# Reading an Acidic, Greasy Surface: An Antibody Against a Planctomycetota F5/8 Type C Domain

## The surface under the antibody

The target is an F5/8 type C domain-containing protein from Planctomycetota. The surface the antibody covers mixes two characters. Val28, Phe30, Ile53, Met65 and Val68 offer greasy contact, while Asp31, Asp54, Glu63 and Asp97 bring negative charge. His66, Ser94 and Ala95 lie among them.

Target sequence: MQHVTIDLGEEHEIYAVVLWHFHKQARVYFDVIVQVAKDKDFIDSVTVFNNDIDNSAGQGVGEDMHYVETNEGLLIDAKGVRGRYVRCYSNGNSANDLNHYIEVEVWGK

The binder is an antibody Fv, one heavy and one light variable domain. Residues are numbered sequentially along each chain as shown, not by an antibody numbering scheme.

Starting design: VH: QVQLQESGPGLVAPSQSLSITCTVSGFSLTDRFINWVRQPPGKGLEWLGMIKSKGKTAYNSALKSRLSISKDNSKSQVFLKMNSLHTDDTARYYCARLKRTELDYWGQGTTLTVSS VL: DIVLTQSPASLSASVGETVTITCRASGNLYYVLAWYQQKQGKSPQLLVYSASKLADGVPSRFSGSGSGTQYSLKINSLQPEDFGSYYCQHQLGESMTFGGGTKLEIK

This is the structural model for those sequences.
């Protein structure tokens, strides 16, 4: 289980988060969790995607289902949540245990 | 120790309704999804549907109009209801726990016979 | 919806032989395939998940492989306790499906 945190510098109204893993072929990625917070310690964070349905990461039980990730990445509707920090977790894929983080984009005002 | 156990009526007349209960132990229904699977005598496995940790459901599209899955977290019970029974619904009915994409624990199953 | 076709439908083999059971899919599974063993009169038990990973307590004589639309379960050095039916299974999102099964009998 690994994560990355993005500091946007100030609070924004966030419409979307797009996540890509590094890979040559489309794969199913597990325990993908995306959180938005106003505070650097993620107090009162909002989870905008979570497919960790057995809560193996301890970040809360997810109800999003697994997805096939292509080179277009995973598009997450963040529904205009306000926050400054975006944190993304991941724990391997259907072919192996590697995370292959390439890029995270955050779209908002 | 994780356990699932199904209980049901055994014998039901055609056109009536089925209600089967899955009682779980060793984990909380707020932490895992539960699936229902049936197996007609001498035949293969057929997925019926699931209930997620927070109570949302999904169903086999071929059976959706006749199925309802619900649960009582405080009693550690999951309920399968099926309406408008006919003899083709005769099968062994299982509940099973979802891990990621696979069913890691199964109950022993309970047999339903639909007969006059 | 994905359709899983297993072959053979039935198979007879002797103790000590190596057998292979195949599961073919109507579309790419992206390694999301599980195998279950069901002994007569018993519940299914998970053997393999994510195409090739052994579930806890499963003997190493079992192995899964495959990619794309074609997957296999191999049993090396067949033992008396390996008789029964074997099912492949796939889940995509909120939809789950099983193969038709393979019955393995002792010769």
């Amino acid at each position: 289980m690994q994560h990355v945190t993005i500091d946007l510098g100030e609070e924004h109204e966030i419409y979307a988060v797009v996540l890509w893993h590094f890979h040559k072929q489309a794969r199913v990625y597990f325990d993908v969790i995306v959180q938005v917070a106003k505070d650097k310690d993620f107090i009162d964070s909002v989870t905008v995607f979570n497919n960790d349905i057995d809560n193996s990461a301890g970040q809360g039980v997810g109800e999003d289902m697994h997805y096939v990730e292509t080179n277009e990445g995973l598009l997450i509707d963040a529904k205009g949540v306000r926050g400054r920090y975006v944190r993304c977790y991941s724990n391997g894929n259907s072919a192996n245990d590697l995370n292959h983080y390439i890029e995270v984009e955050v779209w908002g005002k | 120790q994780v356990q699932l156990q199904e209980s049901g009526p055994g014998l039901v007349a055609p056109s009536q309704s089925l209600s089967i209960t899955c009682t779980v132990s060793g984990f909380s229904l707020t932490d895992r999804f539960i699936n229902w699977v049936r197996q007609p005598p001498g035949k293969g496995l057929e997925w019926l549907g699931m209930i997620k940790s927070k109570g949302k459901t999904a169903y086999n599209s071929a059976l959706k109009s006749r199925l309802s899955i619900s649960k009582d977290n405080s009693k550690s019970q999951v309920f399968l209801k099926m309406n408008s029974l006919h003899t083709d619904d005769t099968a062994r009915y299982y509940c099973a726990r979802l891990k990621r994409t696979e069913l890691d624990y199964w109950g022993q199953g309970t047999t339903l016979t639909v007969s006059s | 919806d994905i359709v899983l076709t297993q072959s053979p439908a039935s198979l007879s083999a002797s103790v000590g032989e190596t057998v292979t059971i195949t599961c073919r899919a109507s579309g790419n599974l992206y390694y999301v395939l599980a195998w279950y063993q069901q002994k007569q009169g018993k519940s299914p038990q998970l053997l393999v998940y994510s195409a090739s990973k052994l579930a806890d307590g499963v003997p190493s004589r079992f192995s899964g492989s495959g990619s794309g639309t074609q997957y296999s379960l191999k049993i090396n050095s067949l033992q008396p306790e390996d008789f029964g039916s074997y099912y492949c299974q796939h889940q995509l999102g909120e939809s789950m499906t099983f193969g038709g099964g393979t019955k393995l009998e002792i010769k």

In the starting model, heavy Phe33 covers target Ile53, Glu63 and Met65, and heavy Lys52 and Lys54 both engage Glu63. Heavy Lys99 and Arg100 form salt bridges with Asp54 and Asp31. The light chain covers Ala26, Val28, Val68, Ser94 and Ala95, and its Lys53 pairs with Asp97. Nothing here is measured: the structures are modelled, and each verdict on binding is a computational call based on how a structure prediction model scored the interface.

## Around Glu63 and Met65

Relative to the current lead, which is still the starting design, heavy Ser53Tyr is predicted to bind worse. Ser53, in CDR-H2, makes only marginal contact with target Val61 and Glu63. Tyr53 reaches much more: it packs against Val61, Gly62 and Glu63, and its side chain hydrogen-bonds to the backbone of Val61. The added contacts don't explain the loss; the larger side chain may simply suit this spot poorly. The start remains the current lead.

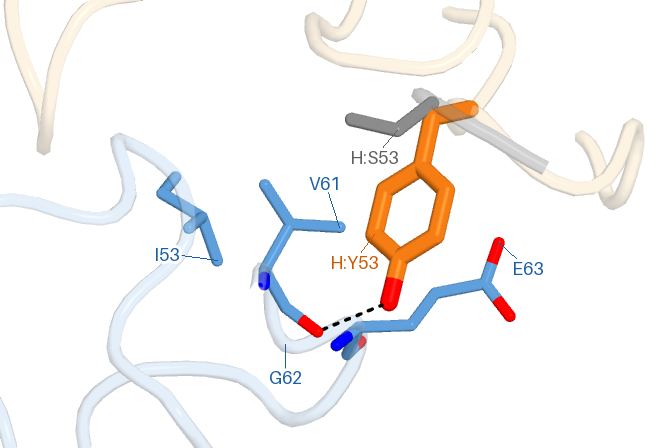
Heavy Ser53Tyr near target Ile53, Val61, Gly62 and Glu63, with the old side chain in gray, the new one in orange and the target's residues in blue. Throughout, dashed lines are the polar contacts of just the one model drawn; a bond that most other predictions lack is treated as absent in the text.

Introducing heavy Phe33Leu is predicted to lower binding to the target. Phe33, in CDR-H1, packs against target Ile53, Glu63 and Met65; Leu33 keeps Ile53 and Met65 but loses Glu63. Elsewhere, the salt bridge from heavy Lys99 to Asp54 disappears, as does light Glu94's contact with Met65. A likely reason is that leucine lacks the broad aromatic ring that covers this patch. Phe33 stays in the lead.

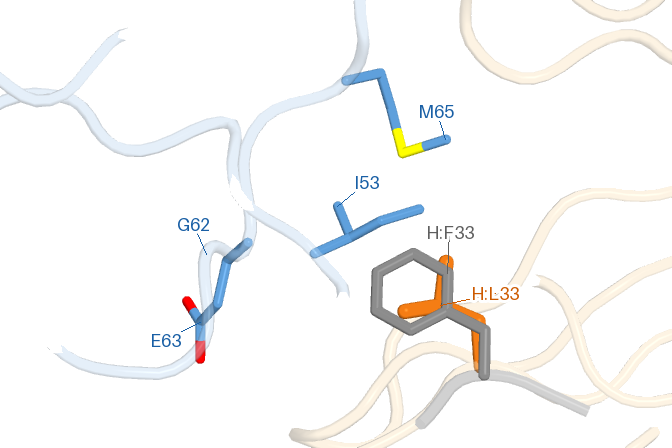
Heavy Phe33Leu near target Ile53, Gly62, Glu63 and Met65.

Here's my read on light Gly93Val: probably no real difference in predicted affinity. Gly93, in CDR-L3, lies at the edge of target Met65 and His66. Val93 packs against Met65, and its backbone hydrogen-bonds to His66, yet the prediction hardly moves. The new contacts appear to add little overall, and the lead keeps glycine.

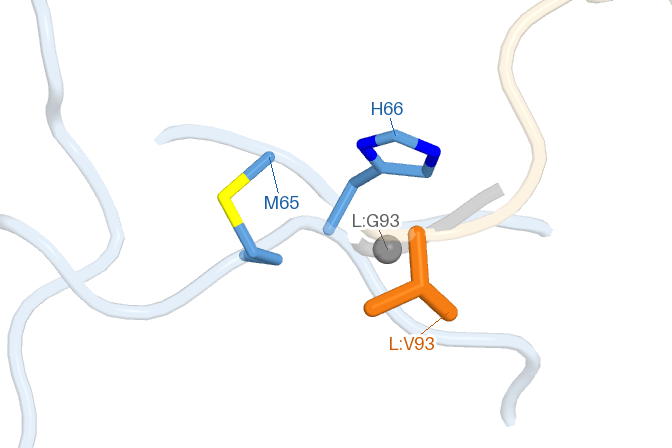
Light Gly93Val near target Met65 and His66.

Next comes the binder carrying heavy Lys52Glu, which is predicted to underperform the current lead in binding the target. Lys52, in CDR-H2, packs against target Glu63 and hydrogen-bonds through its side chain to that residue's backbone. Glu52 has no reliably modelled position, so its contacts can't be described. Still, swapping a positive side chain for a negative one beside an acidic residue is plausibly unfavorable. Lys52 remains.

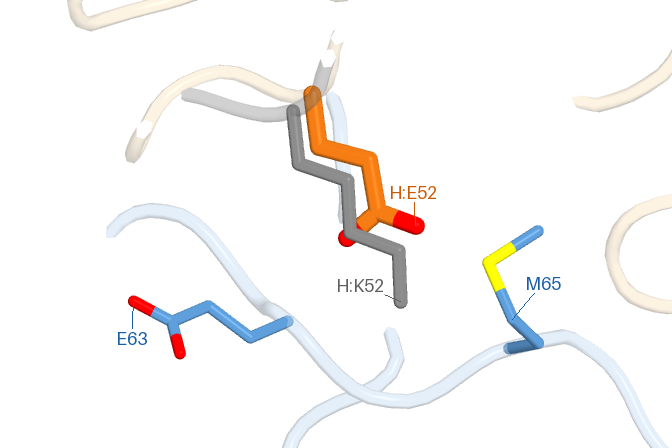
Heavy Lys52Glu near target Glu63 and Met65.

## The light-chain loops and the tip of CDR-H3

Relative to the current lead, light Leu92Ile is predicted to bind better. Leu92, in CDR-L3, only grazes target His66 and Val68. Ile92 packs against Val28, Tyr67 and Val68, and the neighboring Gly93 gains a backbone-to-backbone hydrogen bond with His66. The likely benefit is fuller nonpolar contact with a largely greasy patch. Ile92 is carried forward in a new lead.

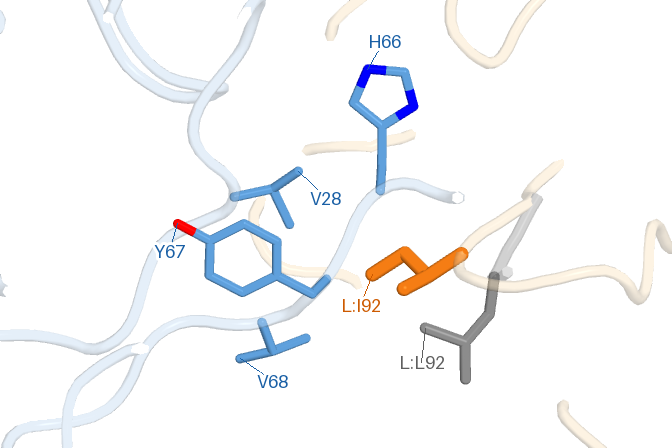
Light Leu92Ile near target Val28, His66, Tyr67 and Val68.

Introducing heavy Arg100Lys/light Glu94Thr is predicted to raise binding to the target. In CDR-H3, Arg100 packs against target Phe30 and His66 and pairs with Asp31. Lys100 keeps Phe30 and Asp31, gives up His66, and adds salt bridges with Asp52 and Asp54, plus a hydrogen bond to Ser56. In CDR-L3, both Glu94 and Thr94 pack against Met65. The wider set of charge pairs may help, but the two edits arrive together, so neither can be given the credit. Both are carried forward.

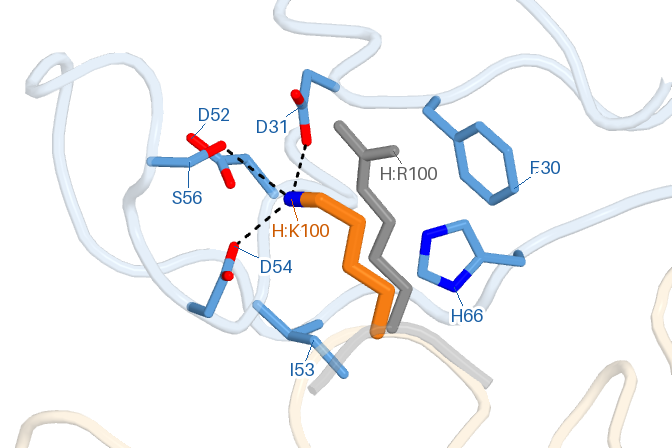
Heavy Arg100Lys near target Phe30, Asp31, Asp52, Ile53, Asp54, Ser56 and His66.

Here's my read on light Ser50Thr: probably a gain in predicted affinity. Ser50, in CDR-L2, has only slight contact with target Phe30 and Ser94, whereas Thr50 packs against Ser94. Threonine keeps serine's hydroxyl and adds a methyl group, and that small increase in size may be enough to fill out the contact. Thr50 joins the lead.

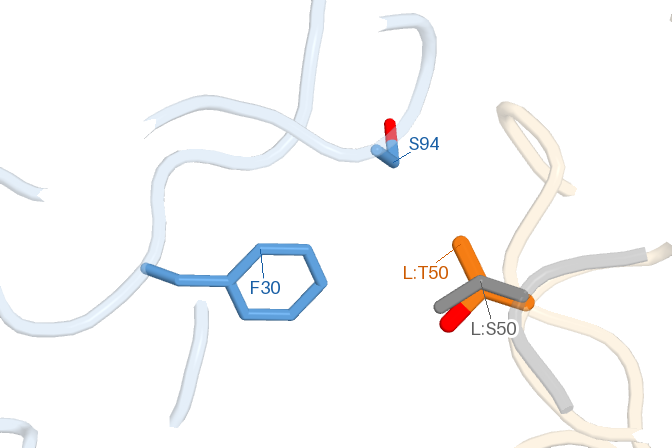
Light Ser50Thr near target Phe30 and Ser94.

## From the Glu63 loop to His66

Next comes the binder carrying heavy Lys52Arg/light Ile92Leu, which is predicted to underperform the current lead in binding the target. Arg52 keeps Lys52's contacts, packing against target Met65 and hydrogen-bonding to the backbone of Glu63. Leu92 keeps Val28 but exchanges Tyr67 and Val68 for His66, while light Thr50 gains contact with Phe30. Losing the nonpolar contact with Val68 may matter, in keeping with the earlier preference for isoleucine over leucine, but the pair leaves the effect of Arg52 unresolved. Lys52 and Ile92 stay.

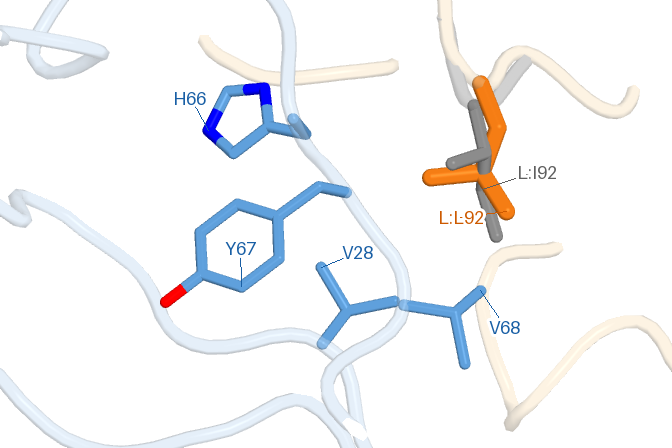
Light Ile92Leu near target Val28, His66, Tyr67 and Val68.

Relative to the current lead, heavy Glu102Gln is predicted to bind worse. Residue 102, in CDR-H3, has no steady contact with the target as either glutamate or glutamine, so any effect must be indirect. The one change at the interface is the loss of heavy Lys99's salt bridge with target Asp54. That may contribute, though the contacts don't show why this edit would cause it. Glu102 is retained.

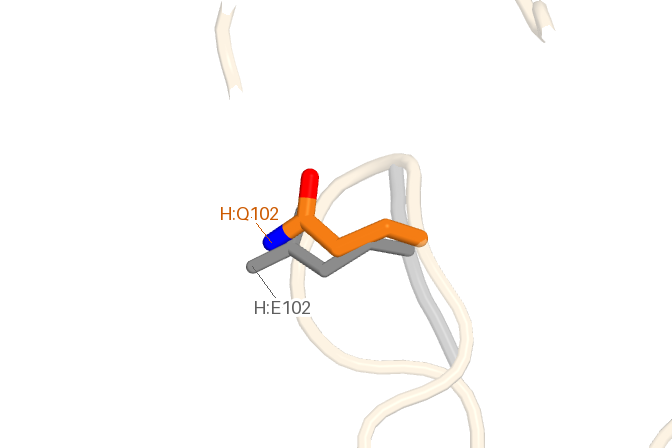
Heavy Glu102Gln, with no target residue close enough to be drawn.

Introducing heavy Phe33Asn is predicted to lower binding to the target. Phe33's packing against target Ile53, Glu63 and Met65 shrinks to faint contact with Ile53 and Met65. Nearby, heavy Ser53 trades its backbone hydrogen bond to Glu63 for one made by its side chain. A small polar group is probably a poor substitute for an aromatic ring over Ile53 and Met65. Phe33 stays.

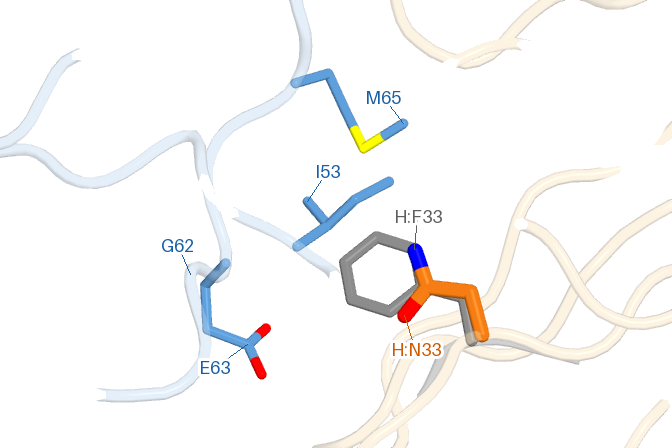
Heavy Phe33Asn near target Ile53, Gly62, Glu63 and Met65.

Here's my read on heavy Ser53Phe/light Gly93Asp: probably a large loss in predicted affinity. Phe53 packs against target Val61 and Glu63, but the backbone hydrogen bond that Ser53 makes to Glu63 is gone. On the light chain, Asp93 loses the backbone-to-backbone hydrogen bond between Gly93 and His66 and is left with weak contact to Met65 and His66. Losing both hydrogen bonds may well hurt, but the two edits can't be separated. Neither is kept.

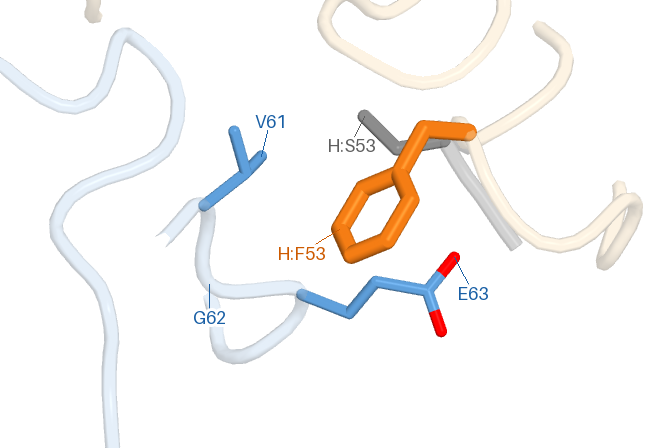
Heavy Ser53Phe near target Val61, Gly62 and Glu63.

Next comes the binder carrying heavy Ser53Met, which is predicted to fall far short of the current lead in binding the target. Met53 retains the backbone hydrogen bond to Glu63 and also packs against Val61, Gly62 and Glu63, so the contacts alone don't account for so large a drop. As with tyrosine, the extra bulk is a reasonable suspect. Ser53 remains.

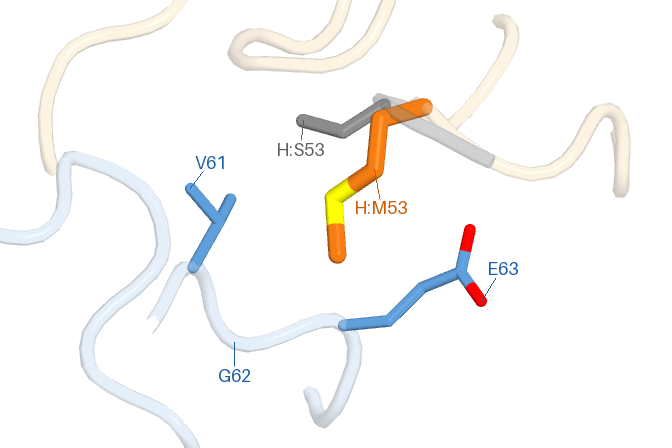
Heavy Ser53Met near target Val61, Gly62 and Glu63.

## Three central contacts revisited

Relative to the current lead, heavy Phe33Leu is predicted to bind worse. This is the edit tried earlier on the starting design, now placed in the improved background. Leu33 again keeps target Ile53 and Met65 and loses Glu63. This time heavy Lys99 holds its salt bridge with Asp54, and heavy Lys100 even gains contact with His66. The missing aromatic ring remains the simplest explanation, and Phe33 stays.

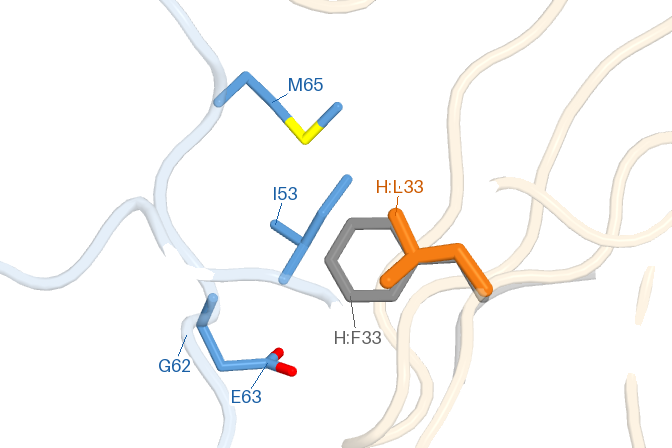
Heavy Phe33Leu, in the later background, near target Ile53, Gly62, Glu63 and Met65.

Introducing heavy Lys52Leu is predicted to lower binding to the target. Lys52 packs against target Met65 and hydrogen-bonds to the backbone of Glu63. Leu52 packs against Glu63 instead, and the hydrogen bond is lost. Leucine's side chain can neither form that bond nor offer a positive charge near the acidic residue, which probably explains the drop. Lys52 stays.

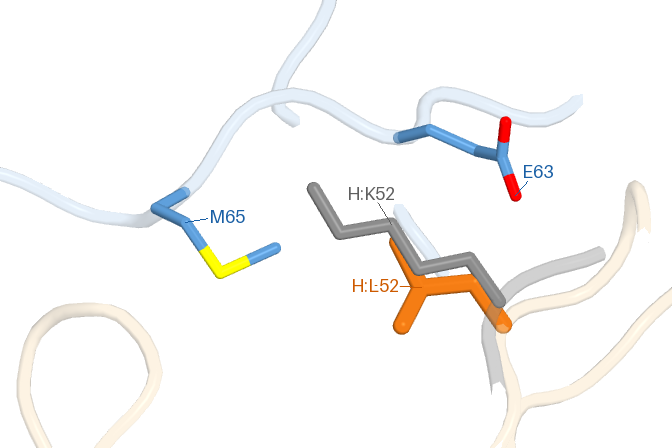
Heavy Lys52Leu near target Glu63 and Met65.

Here's my read on light Ile92Trp: probably a loss in predicted affinity. Ile92 packs against target Val28, Tyr67 and Val68; Trp92 keeps Val68, picks up His66 and loses the other two. Light Tyr30 gains Val28 and light Gln91 gains a backbone hydrogen bond to His66, but heavy Phe33 loses Glu63, and heavy Met50 and Lys52 both lose Met65. Tryptophan may be too large to fit here without disturbing its surroundings. Ile92 stays.

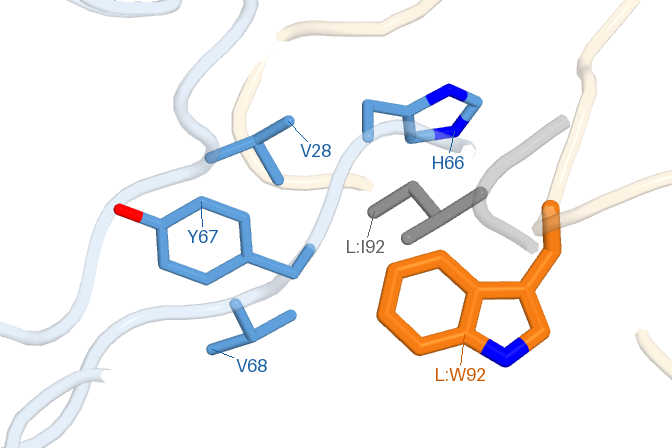
Light Ile92Trp near target Val28, His66, Tyr67 and Val68.

## The aspartate cluster and the light-chain edge

Next comes the binder carrying heavy Thr30Phe/heavy Lys99Glu, which is predicted to fall far short of the current lead in binding the target. In CDR-H1, residue 30 hardly meets target Val61 before or after the edit. In CDR-H3, Lys99's salt bridge with Asp54 is replaced by a glutamate close to that same aspartate. Repulsion between like charges is a plausible cause, although Thr30Phe is not tested separately. Both original residues stay.

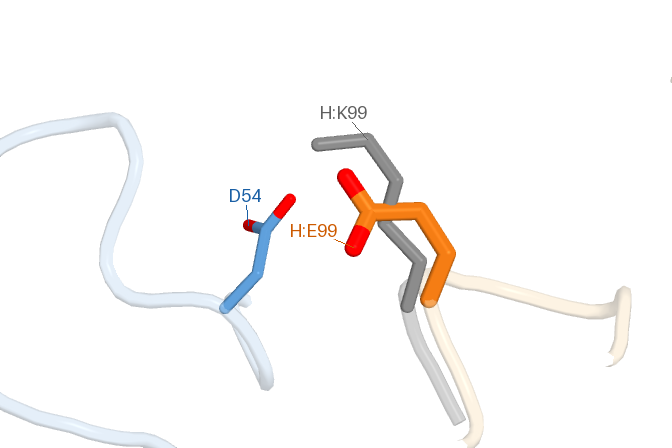
Heavy Lys99Glu near target Asp54.

Relative to the current lead, light Tyr31Gly is predicted to bind about the same. Tyr31, in CDR-L1, packs against target Ser94 and Ala95, while Gly31 has no steady contact with the target. Light Thr50 gains contact with Phe30, which may offset part of the loss. Tyr31's packing seems to count for little in this prediction. The lead keeps tyrosine.

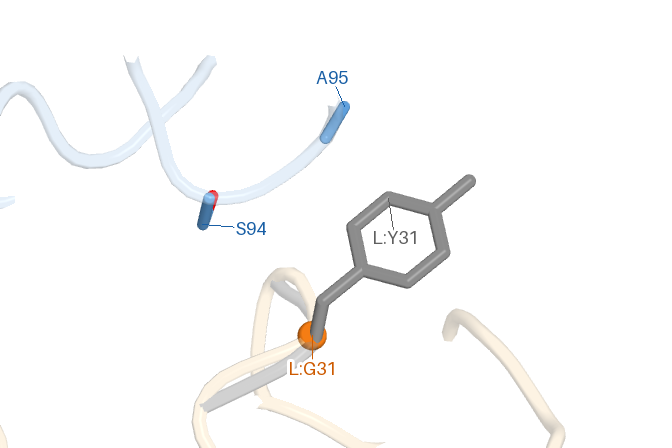
Light Tyr31Gly near target Ser94 and Ala95.

Introducing heavy Lys100Ser is predicted to lower binding to the target. Lys100 forms salt bridges with target Asp31, Asp52 and Asp54 and a hydrogen bond to Ser56. Ser100 replaces all of these with a hydrogen bond to His66. Heavy Lys99 now packs against Asp54, and light Thr50 against Phe30, but neither appears to compensate. An uncharged serine can't pair with the aspartates, which probably explains the result. Lys100 stays.

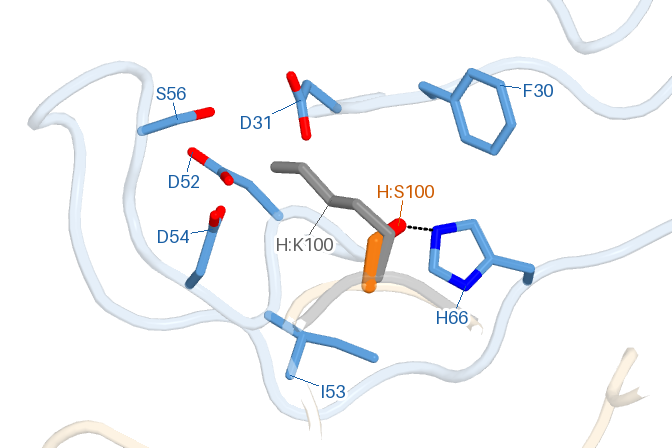
Heavy Lys100Ser near target Phe30, Asp31, Asp52, Ile53, Asp54, Ser56 and His66.

## What this target wants from a binder

The best design overall carries heavy Arg100Lys and light Ser50Thr, Leu92Ile and Glu94Thr. Its predicted binding is far better than that of the start.

Final design: VH: QVQLQESGPGLVAPSQSLSITCTVSGFSLTDRFINWVRQPPGKGLEWLGMIKSKGKTAYNSALKSRLSISKDNSKSQVFLKMNSLHTDDTARYYCARLKKTELDYWGQGTTLTVSS VL: DIVLTQSPASLSASVGETVTITCRASGNLYYVLAWYQQKQGKSPQLLVYTASKLADGVPSRFSGSGSGTQYSLKINSLQPEDFGSYYCQHQIGTSMTFGGGTKLEIK

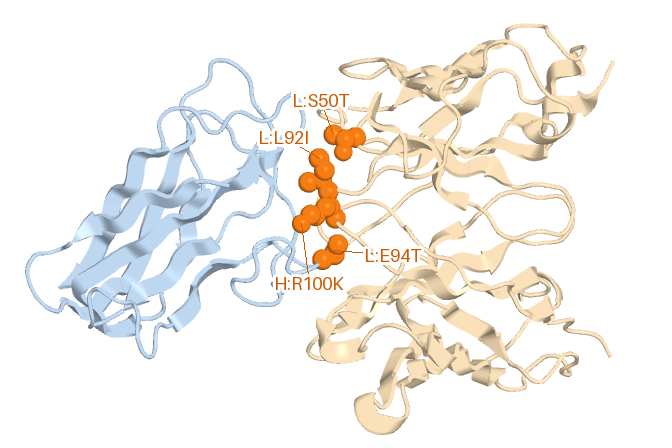
The whole final complex, with the target in pale blue, the binder in pale orange and the side chains that differ from the start as orange spheres.

The predictions favor positive charge facing the target's aspartates. Lysine at heavy 100 does better than serine there, though its advantage over arginine was seen only alongside light Glu94Thr. Heavy Lys99 faces Asp54, and a glutamate in its place looks risky, with the caveat that it was tested alongside Thr30Phe.

Near Glu63 and Met65, the predictions favor phenylalanine at heavy 33 over leucine or asparagine. They favor lysine at heavy 52 over glutamate or leucine; arginine remains unresolved. Heavy 53 is best left as a small serine: tyrosine and methionine are both predicted to do worse despite touching more of the target, and phenylalanine was too, though only in a paired edit.

On the light chain, the predictions favor a mid-sized, branched isoleucine at 92, facing Val28, Tyr67 and Val68, over leucine or tryptophan, and threonine over serine at 50, beside Ser94. Position 93 appears to tolerate valine, while aspartate is doubtful because it was tested only with another edit. Tyr31 appears dispensable.

The broader lesson is that more contact does not guarantee a better prediction. What this surface seems to reward is charge that complements its acids, an aromatic ring over Ile53 and Met65, and side chains of the right size elsewhere.